The target is a DHHA1 domain-containing protein from a Flavobacteriales bacterium, and the sequence used may cover just one domain. Its site is a helical face beside a few strands. The binder is a nanobody, numbered sequentially along its chain, as is the target. All structures and binding effects described here were computed, and none was measured.

Target sequence: MNYGLSVKGVRLAAFFMERPDRVKISMRSKGLLPVDRFLSAHFDGGGHANAAGGQSTAPLPEVVARFMELLPSFIAAHPE

Starting nanobody: EVQLVESGGGLVQAGGSLRLSCVASGIKFTDNVMAWYRQPPGNERDWVATIYLGMTMYADSVKGRFTVSRDNAKNTLYLQMNSLEPEDTATYYCWDYKNKIWGQGTLVTVSS

Modelled complex:
């Protein structure tokens, strides 16, 4: 099951893809918003600064909630 | 003791609207991630919407039709559901991430 996300007023998008054994995350951004660092720090991920993937073996409710909880601090650390 | 109690479910015709409430007790609504999930009959629980501070996220299937909001003074989470479709028929649950607690659910039935 796939879930799409766009964050209002921020140049990023995220997608959550539920798999039998994990939740996969895809992020894209514009400008100086290094989504690869976000995913590598928190979701066992990596990639390029504006296009990266991650994953978690936690249940979908916890993955989405933790992503949302961490996102404001990440955005604040990259104001431009 | 921490509890979440959903209410506002019921029977509604397609195209109609309902507003669900989730009242928390035993906790203080603060800067906490809250979410709505739903479980259609015979199916797994699906994500609907999540709210944290002023940020909201929605599943594609409900975007533009559902609005999640919260009133921290009333310890209440809301889900406004508009343009309801039969596929929205489910038991709706609220979720508190900090305490890892589900409510008991409220049934929404959308007839064609």
């Amino acid at each position: 099951m796939n879930y799409g996300l766009s964050v209002k007023g921020v140049r990023l998008a995220a997608f959550f893809m539920e798999r039998p054994d994990r939740v996969k995350i895809s992020m894209r951004s514009k400008g100086l918003l290094p989504v690869d660092r976000f995913l590598s720090a928190h979701f066992d991920g990596g990639g390029h600064a504006n296009a990266a993937g991650g994953q978690s073996t936690a249940p979908l409710p916890e993955v989405v909630a933790r992503f949302m909880e961490l996102l404001p601090s990440f955005i604040a650390a990259h104001p431009e | 003791e921490v509890q979440l109690v959903e209410s506002g479910g019921g029977l509604v015709q397609a195209g109609g609207s309902l507003r669900l409430s989730c009242v928390a007790s035993g906790i203080k609504f603060t800067d906490n991630v809250m979410a709505w999930y739903r479980q259609p009959p015979g199916n797994e629980r699906d994500w609907v919407a999540t709210i944290y501070l002023g940020m909201t996220m929605y599943a594609d299937s409900v975007k533009g039709r559902f609005t999640v909001s919260r009133d921290n003074a009333k310890n209440t989470l809301y889900l406004q559901m508009n343009s309801l479709e039969p596929e929205d028929t489910a038991t709706y649950y609220c979720w508190d991430y900090k305490n890892k607690i589900w409510g008991q659910g409220t049934l929404v039935t959308v007839s064609s």

At the start, the binder's CDR2 loop covered target L5, M68, L71 and P72. Binder V33 and Y97 lay against target A65, while Y37, W95 and W102 surrounded target P61.

Per the model, M57E probably impaired recognition of the target severely. The binder's CDR2 methionine had packed against target L5 and M68, and the glutamate variant could not be placed reliably. Burying a charge among such greasy side chains is costly, which may explain the loss.

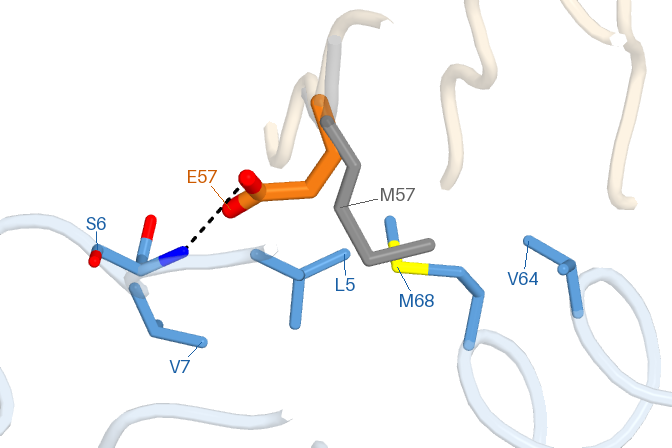
M57E near target L5, V64 and M68, with the old side chain gray, the new one orange and target residues blue. Dashes in these pictures mark polar contacts in a single prediction; the text follows the consensus of the predictions, so the two can differ.

W95Y was expected to weaken binding. The tryptophan, in CDR3, had rested on target P61, and no dependable pose emerged with tyrosine. Proline stacks well against aromatic rings, and the smaller ring perhaps covered it less fully.

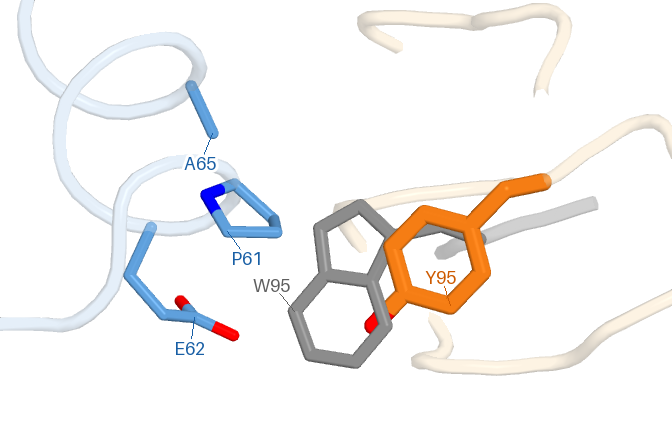
W95Y beside target P61, E62 and A65.

Predicted affinity for the L53F/M57V variant fell steeply, and its pose was uncertain. Binder L53 had only grazed target P72, whereas M57 had lain on L5 and M68. Valine is hydrophobic but may be too short to replace methionine, although phenylalanine could share the blame.

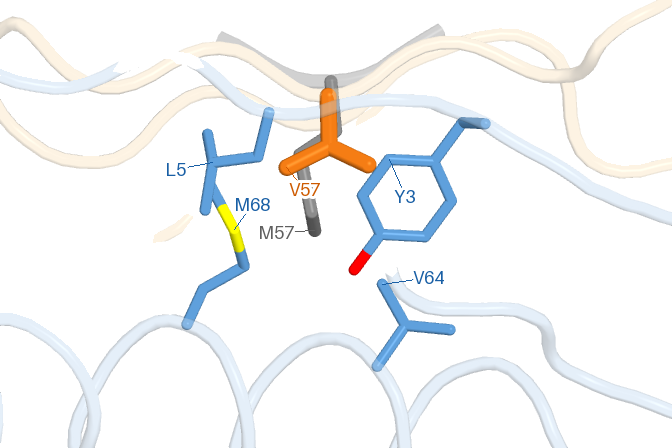
M57V among target Y3, L5, V64 and M68.

The model suggested that Y52A/Y58F/Y97K probably impaired recognition. Binder Y52 had covered target M68, E69 and P72, Y97 had covered A65 and R66, and Y58 had no stable partner. Stripping both contacting rings from the helix plausibly hurt, but no trustworthy pose was available to show how.

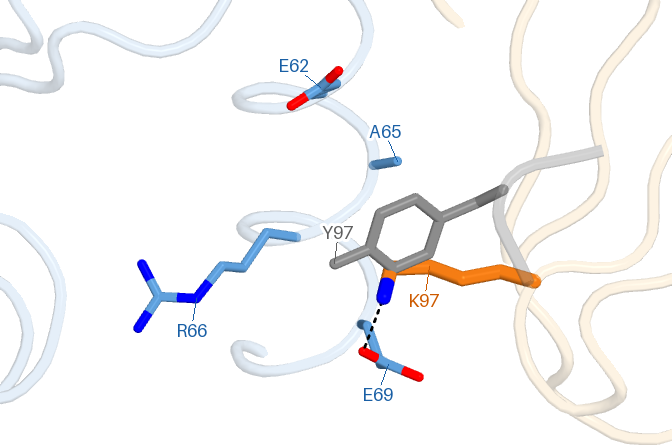
Y97K with target E62, A65, R66 and E69.

Y52F/M57D/K100R was expected to weaken binding greatly, and its placement was unresolved. It removed the hydroxyl from binder Y52, altered the lysine lying on target E62, and put an acid where M57 had met L5 and M68. By analogy with M57E, the aspartate was the leading suspect.

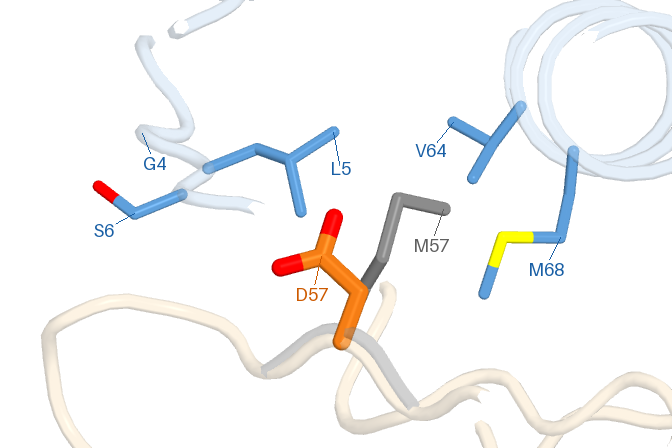
M57D near target L5, V64 and M68, with the variant laid onto the earlier design's pose.

Predicted affinity for the Y52H/Y58L variant went up, making it the running best. Histidine kept the tyrosine's contacts with target M68, E69 and P72, while binder L58 newly brushed target G4. A compact ring may fit this part of the helix better, though neither change was tested alone.

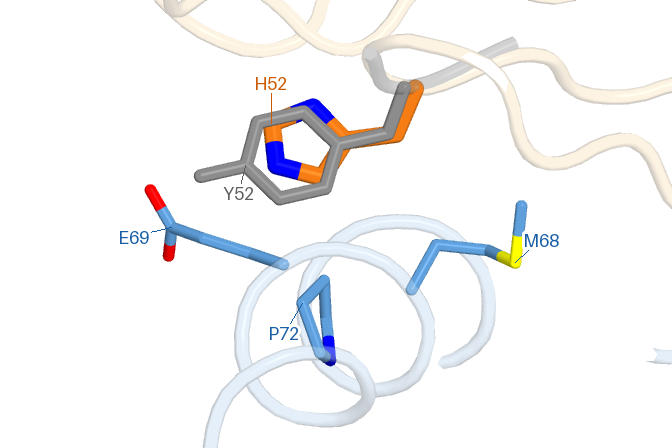
Y52H against target M68, E69 and P72.

According to the model, V33K/T50L/W95L probably impaired recognition badly, and no convincing pose was found. Binder V33, in CDR1, had touched target A65 and E69, T50 had touched M68, and W95 had spanned P61, E62 and A65. Larger side chains at 33 and 50 may have crowded the helix, while leucine at 95 gave up a broad aromatic surface.

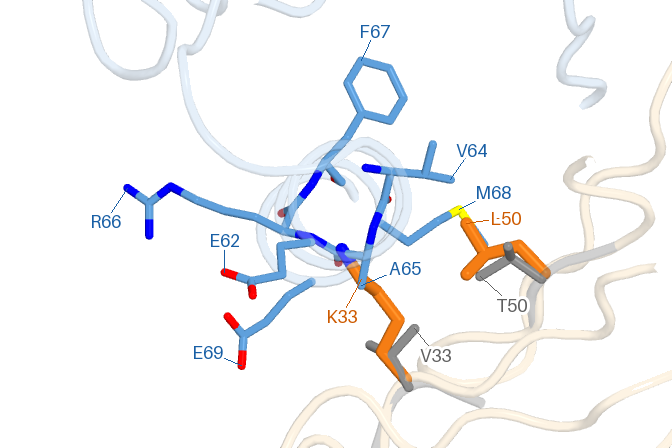
V33K and T50L near target V64, A65, M68 and E69, with the variant laid onto the earlier design's pose.

F29L/L58Y/K98R was expected to improve binding and became the running best. Binder K98 had lacked a steady partner, but arginine formed a salt bridge with target E69, the likeliest source of the gain. Position 29 remained out of contact, and the restored Y58 skimmed target Y3 where leucine had skimmed G4.

Neighbouring contacts also moved. Binder V33 gained target M68, T50 gained V64, and W47 traded V64 for P61, while Y37 left P61 and H52 left E69.

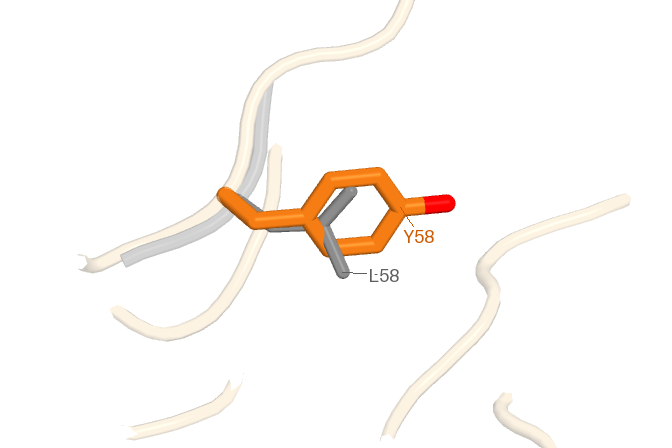
L58Y, with the old binder laid onto the new pose and no target residue close enough to draw.

Predicted affinity for the H52F/K100R variant dropped sharply. Histidine had packed on target M68, and phenylalanine reached E69 and P72 as well. Arginine turned a faint touch on target E62 into a salt bridge. Apart from binder V33 losing M68, the contacts looked richer, so they did not explain the result.

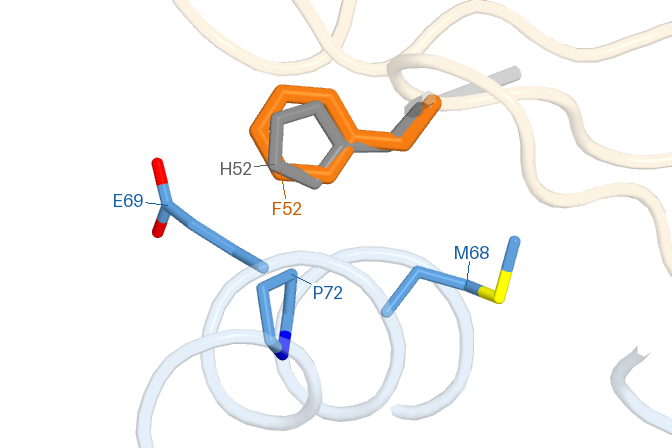
H52F beside target M68, E69 and P72.

Per the model, H52Y/M57V/R98K probably impaired recognition heavily, leaving no credible pose. It enlarged the ring on target M68, replaced the arginine paired with E69, and shortened binder M57, which by then reached target Y3, L5, F16 and V64. The starting design had held a pose with Y52 and K98, so suspicion fell mainly on valine.

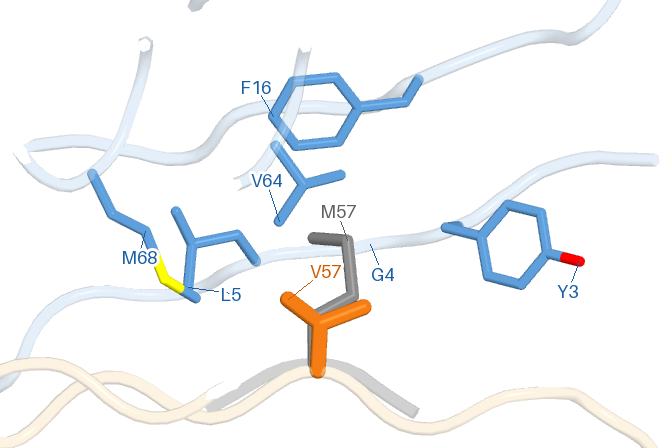
M57V among target Y3, L5, F16, V64 and M68.

V33N was expected to weaken binding. Valine had nestled against target A65, M68 and E69, whereas asparagine made a hydrogen bond to the A65 backbone. Binder T50 also lost target V64, and Y97 lost R66 and E69. The polar bond apparently did not repay the lost packing.

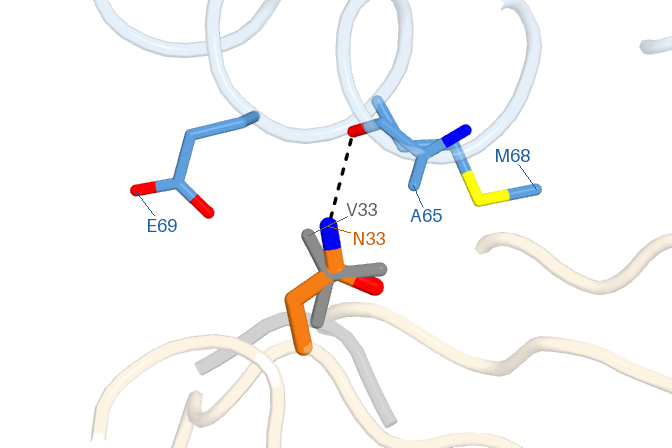
V33N next to target A65, M68 and E69.

Predicted affinity for the M55L/Y97F variant went down. Leucine kept the methionine's contacts with target V7, M68 and P72 but exchanged L5 for L71. Phenylalanine stayed on target A65 but moved from R66 and E69 to P61 and E62. Binder V33 lost M68, and the R98 salt bridge broke, so even these conservative changes seemed to disturb the surrounding fit.

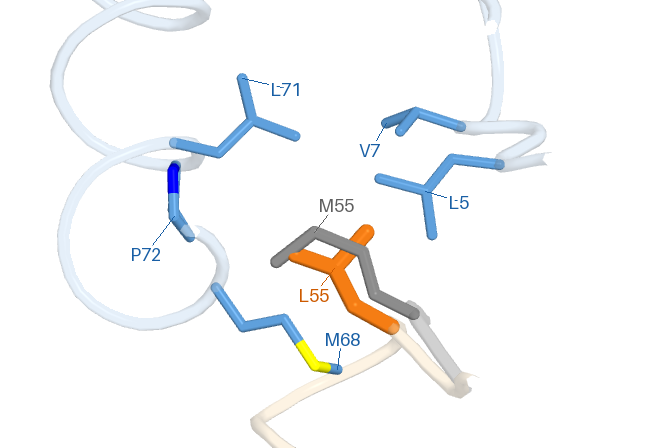
M55L amid target L5, V7, M68, L71 and P72.

In the model, L53Y probably left recognition of the target intact, and the running best was unchanged. Tyrosine lay on target P72 just as leucine had, suggesting that the extra bulk found nothing more to grip.

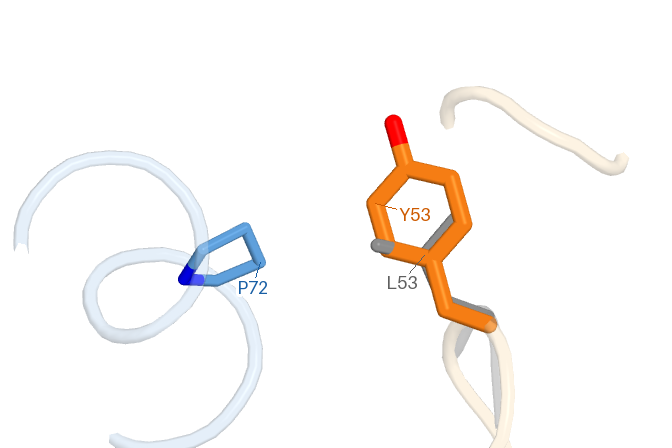
L53Y beside target P72.

G54D was expected to improve binding and was carried forward. The CDR2 glycine had made no lasting contact, whereas aspartate settled against target K8, in a loop. An acid suits a lysine neighbour, so added contact and charge attraction may both have helped, although no salt bridge appeared.

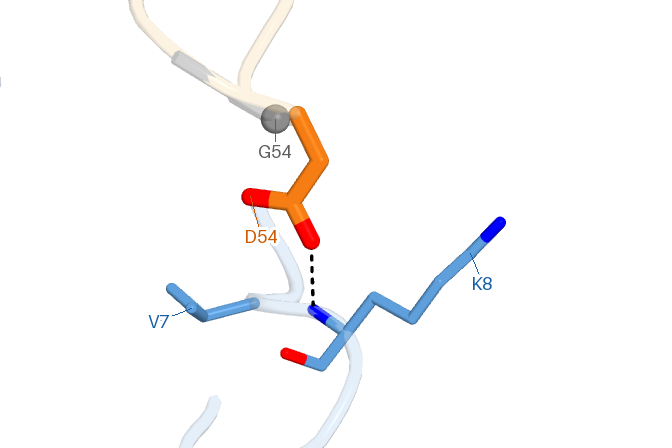
G54D near target V7 and K8.

Predicted affinity for the L53S/M55W/R98Y variant fell a long way. Serine let go of target P72. Tryptophan kept V7 but abandoned L5 and M68 for L71, P72 and I75, and tyrosine replaced the E69 salt bridge with a hydrogen bond and packing. The whole binder shifted, with H52 bonding to the target's M68 backbone, V33 losing M68 and M57 losing V64. The bulky tryptophan may have forced this move, though it was not tested alone.

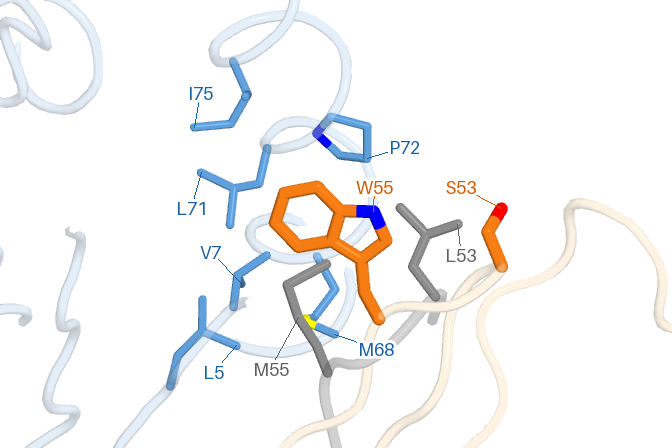
M55W and L53S with target L5, V7, M68, L71, P72 and I75.

Per the model, T30E/T56I/K100R probably enhanced recognition, and it became the running best. Binder positions 30 and 100 had no stable target contact before or after, and isoleucine only grazed target L5 and M68, as threonine had. Binder W47 gained target Y3, but the contacts offered little further explanation. The presence of R100 here did suggest that H52F had been the trouble in H52F/K100R.

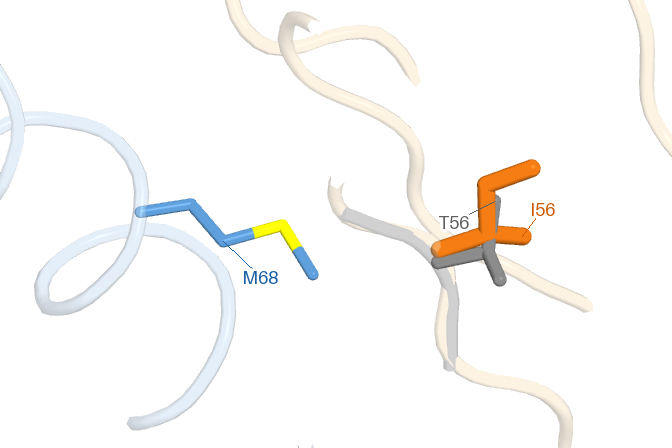
T56I near target M68.

That variant was the best overall, with a confidently modelled interface and far better predicted binding than the start. It carried F29L/T30E/Y52H/G54D/T56I/K98R/K100R. In its structure, binder D54 also hydrogen-bonded to the backbone of target K8, and D60 lay on target M1 and Y3.

Final nanobody: EVQLVESGGGLVQAGGSLRLSCVASGIKLEDNVMAWYRQPPGNERDWVATIHLDMIMYADSVKGRFTVSRDNAKNTLYLQMNSLEPEDTATYYCWDYRNRIWGQGTLVTVSS

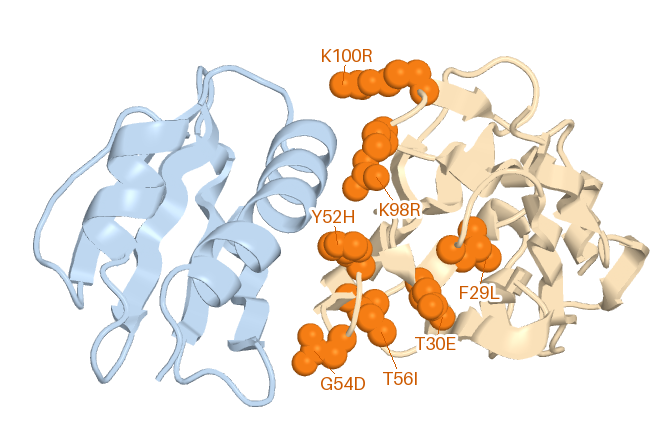
The final complex, with the target pale blue, the binder pale orange and side chains that differ from the start as orange spheres.

The predictions favored a binder that covers the target's hydrophobic patch around L5, V64 and M68 with long, flexible side chains, namely methionines at 55 and 57. They favored compact residues against the helix, with valine at 33, threonine at 50 and histidine at 52. Aromatic residues at 47, 95 and 97 were retained, while 53 accepted either leucine or tyrosine on target P72. At the rim, the preferred designs offered complementary charges, with arginine at 98 for target E69 and aspartate at 54 for target K8.

The clearest things to avoid, because they were tested singly, were glutamate at 57, asparagine at 33 and tyrosine at 95. Valine or aspartate at 57, phenylalanine at 52 and tryptophan at 55 also looked unfavorable, though only in combination with other changes. A new hydrogen bond or salt bridge did not reliably raise predicted affinity when existing packing was lost.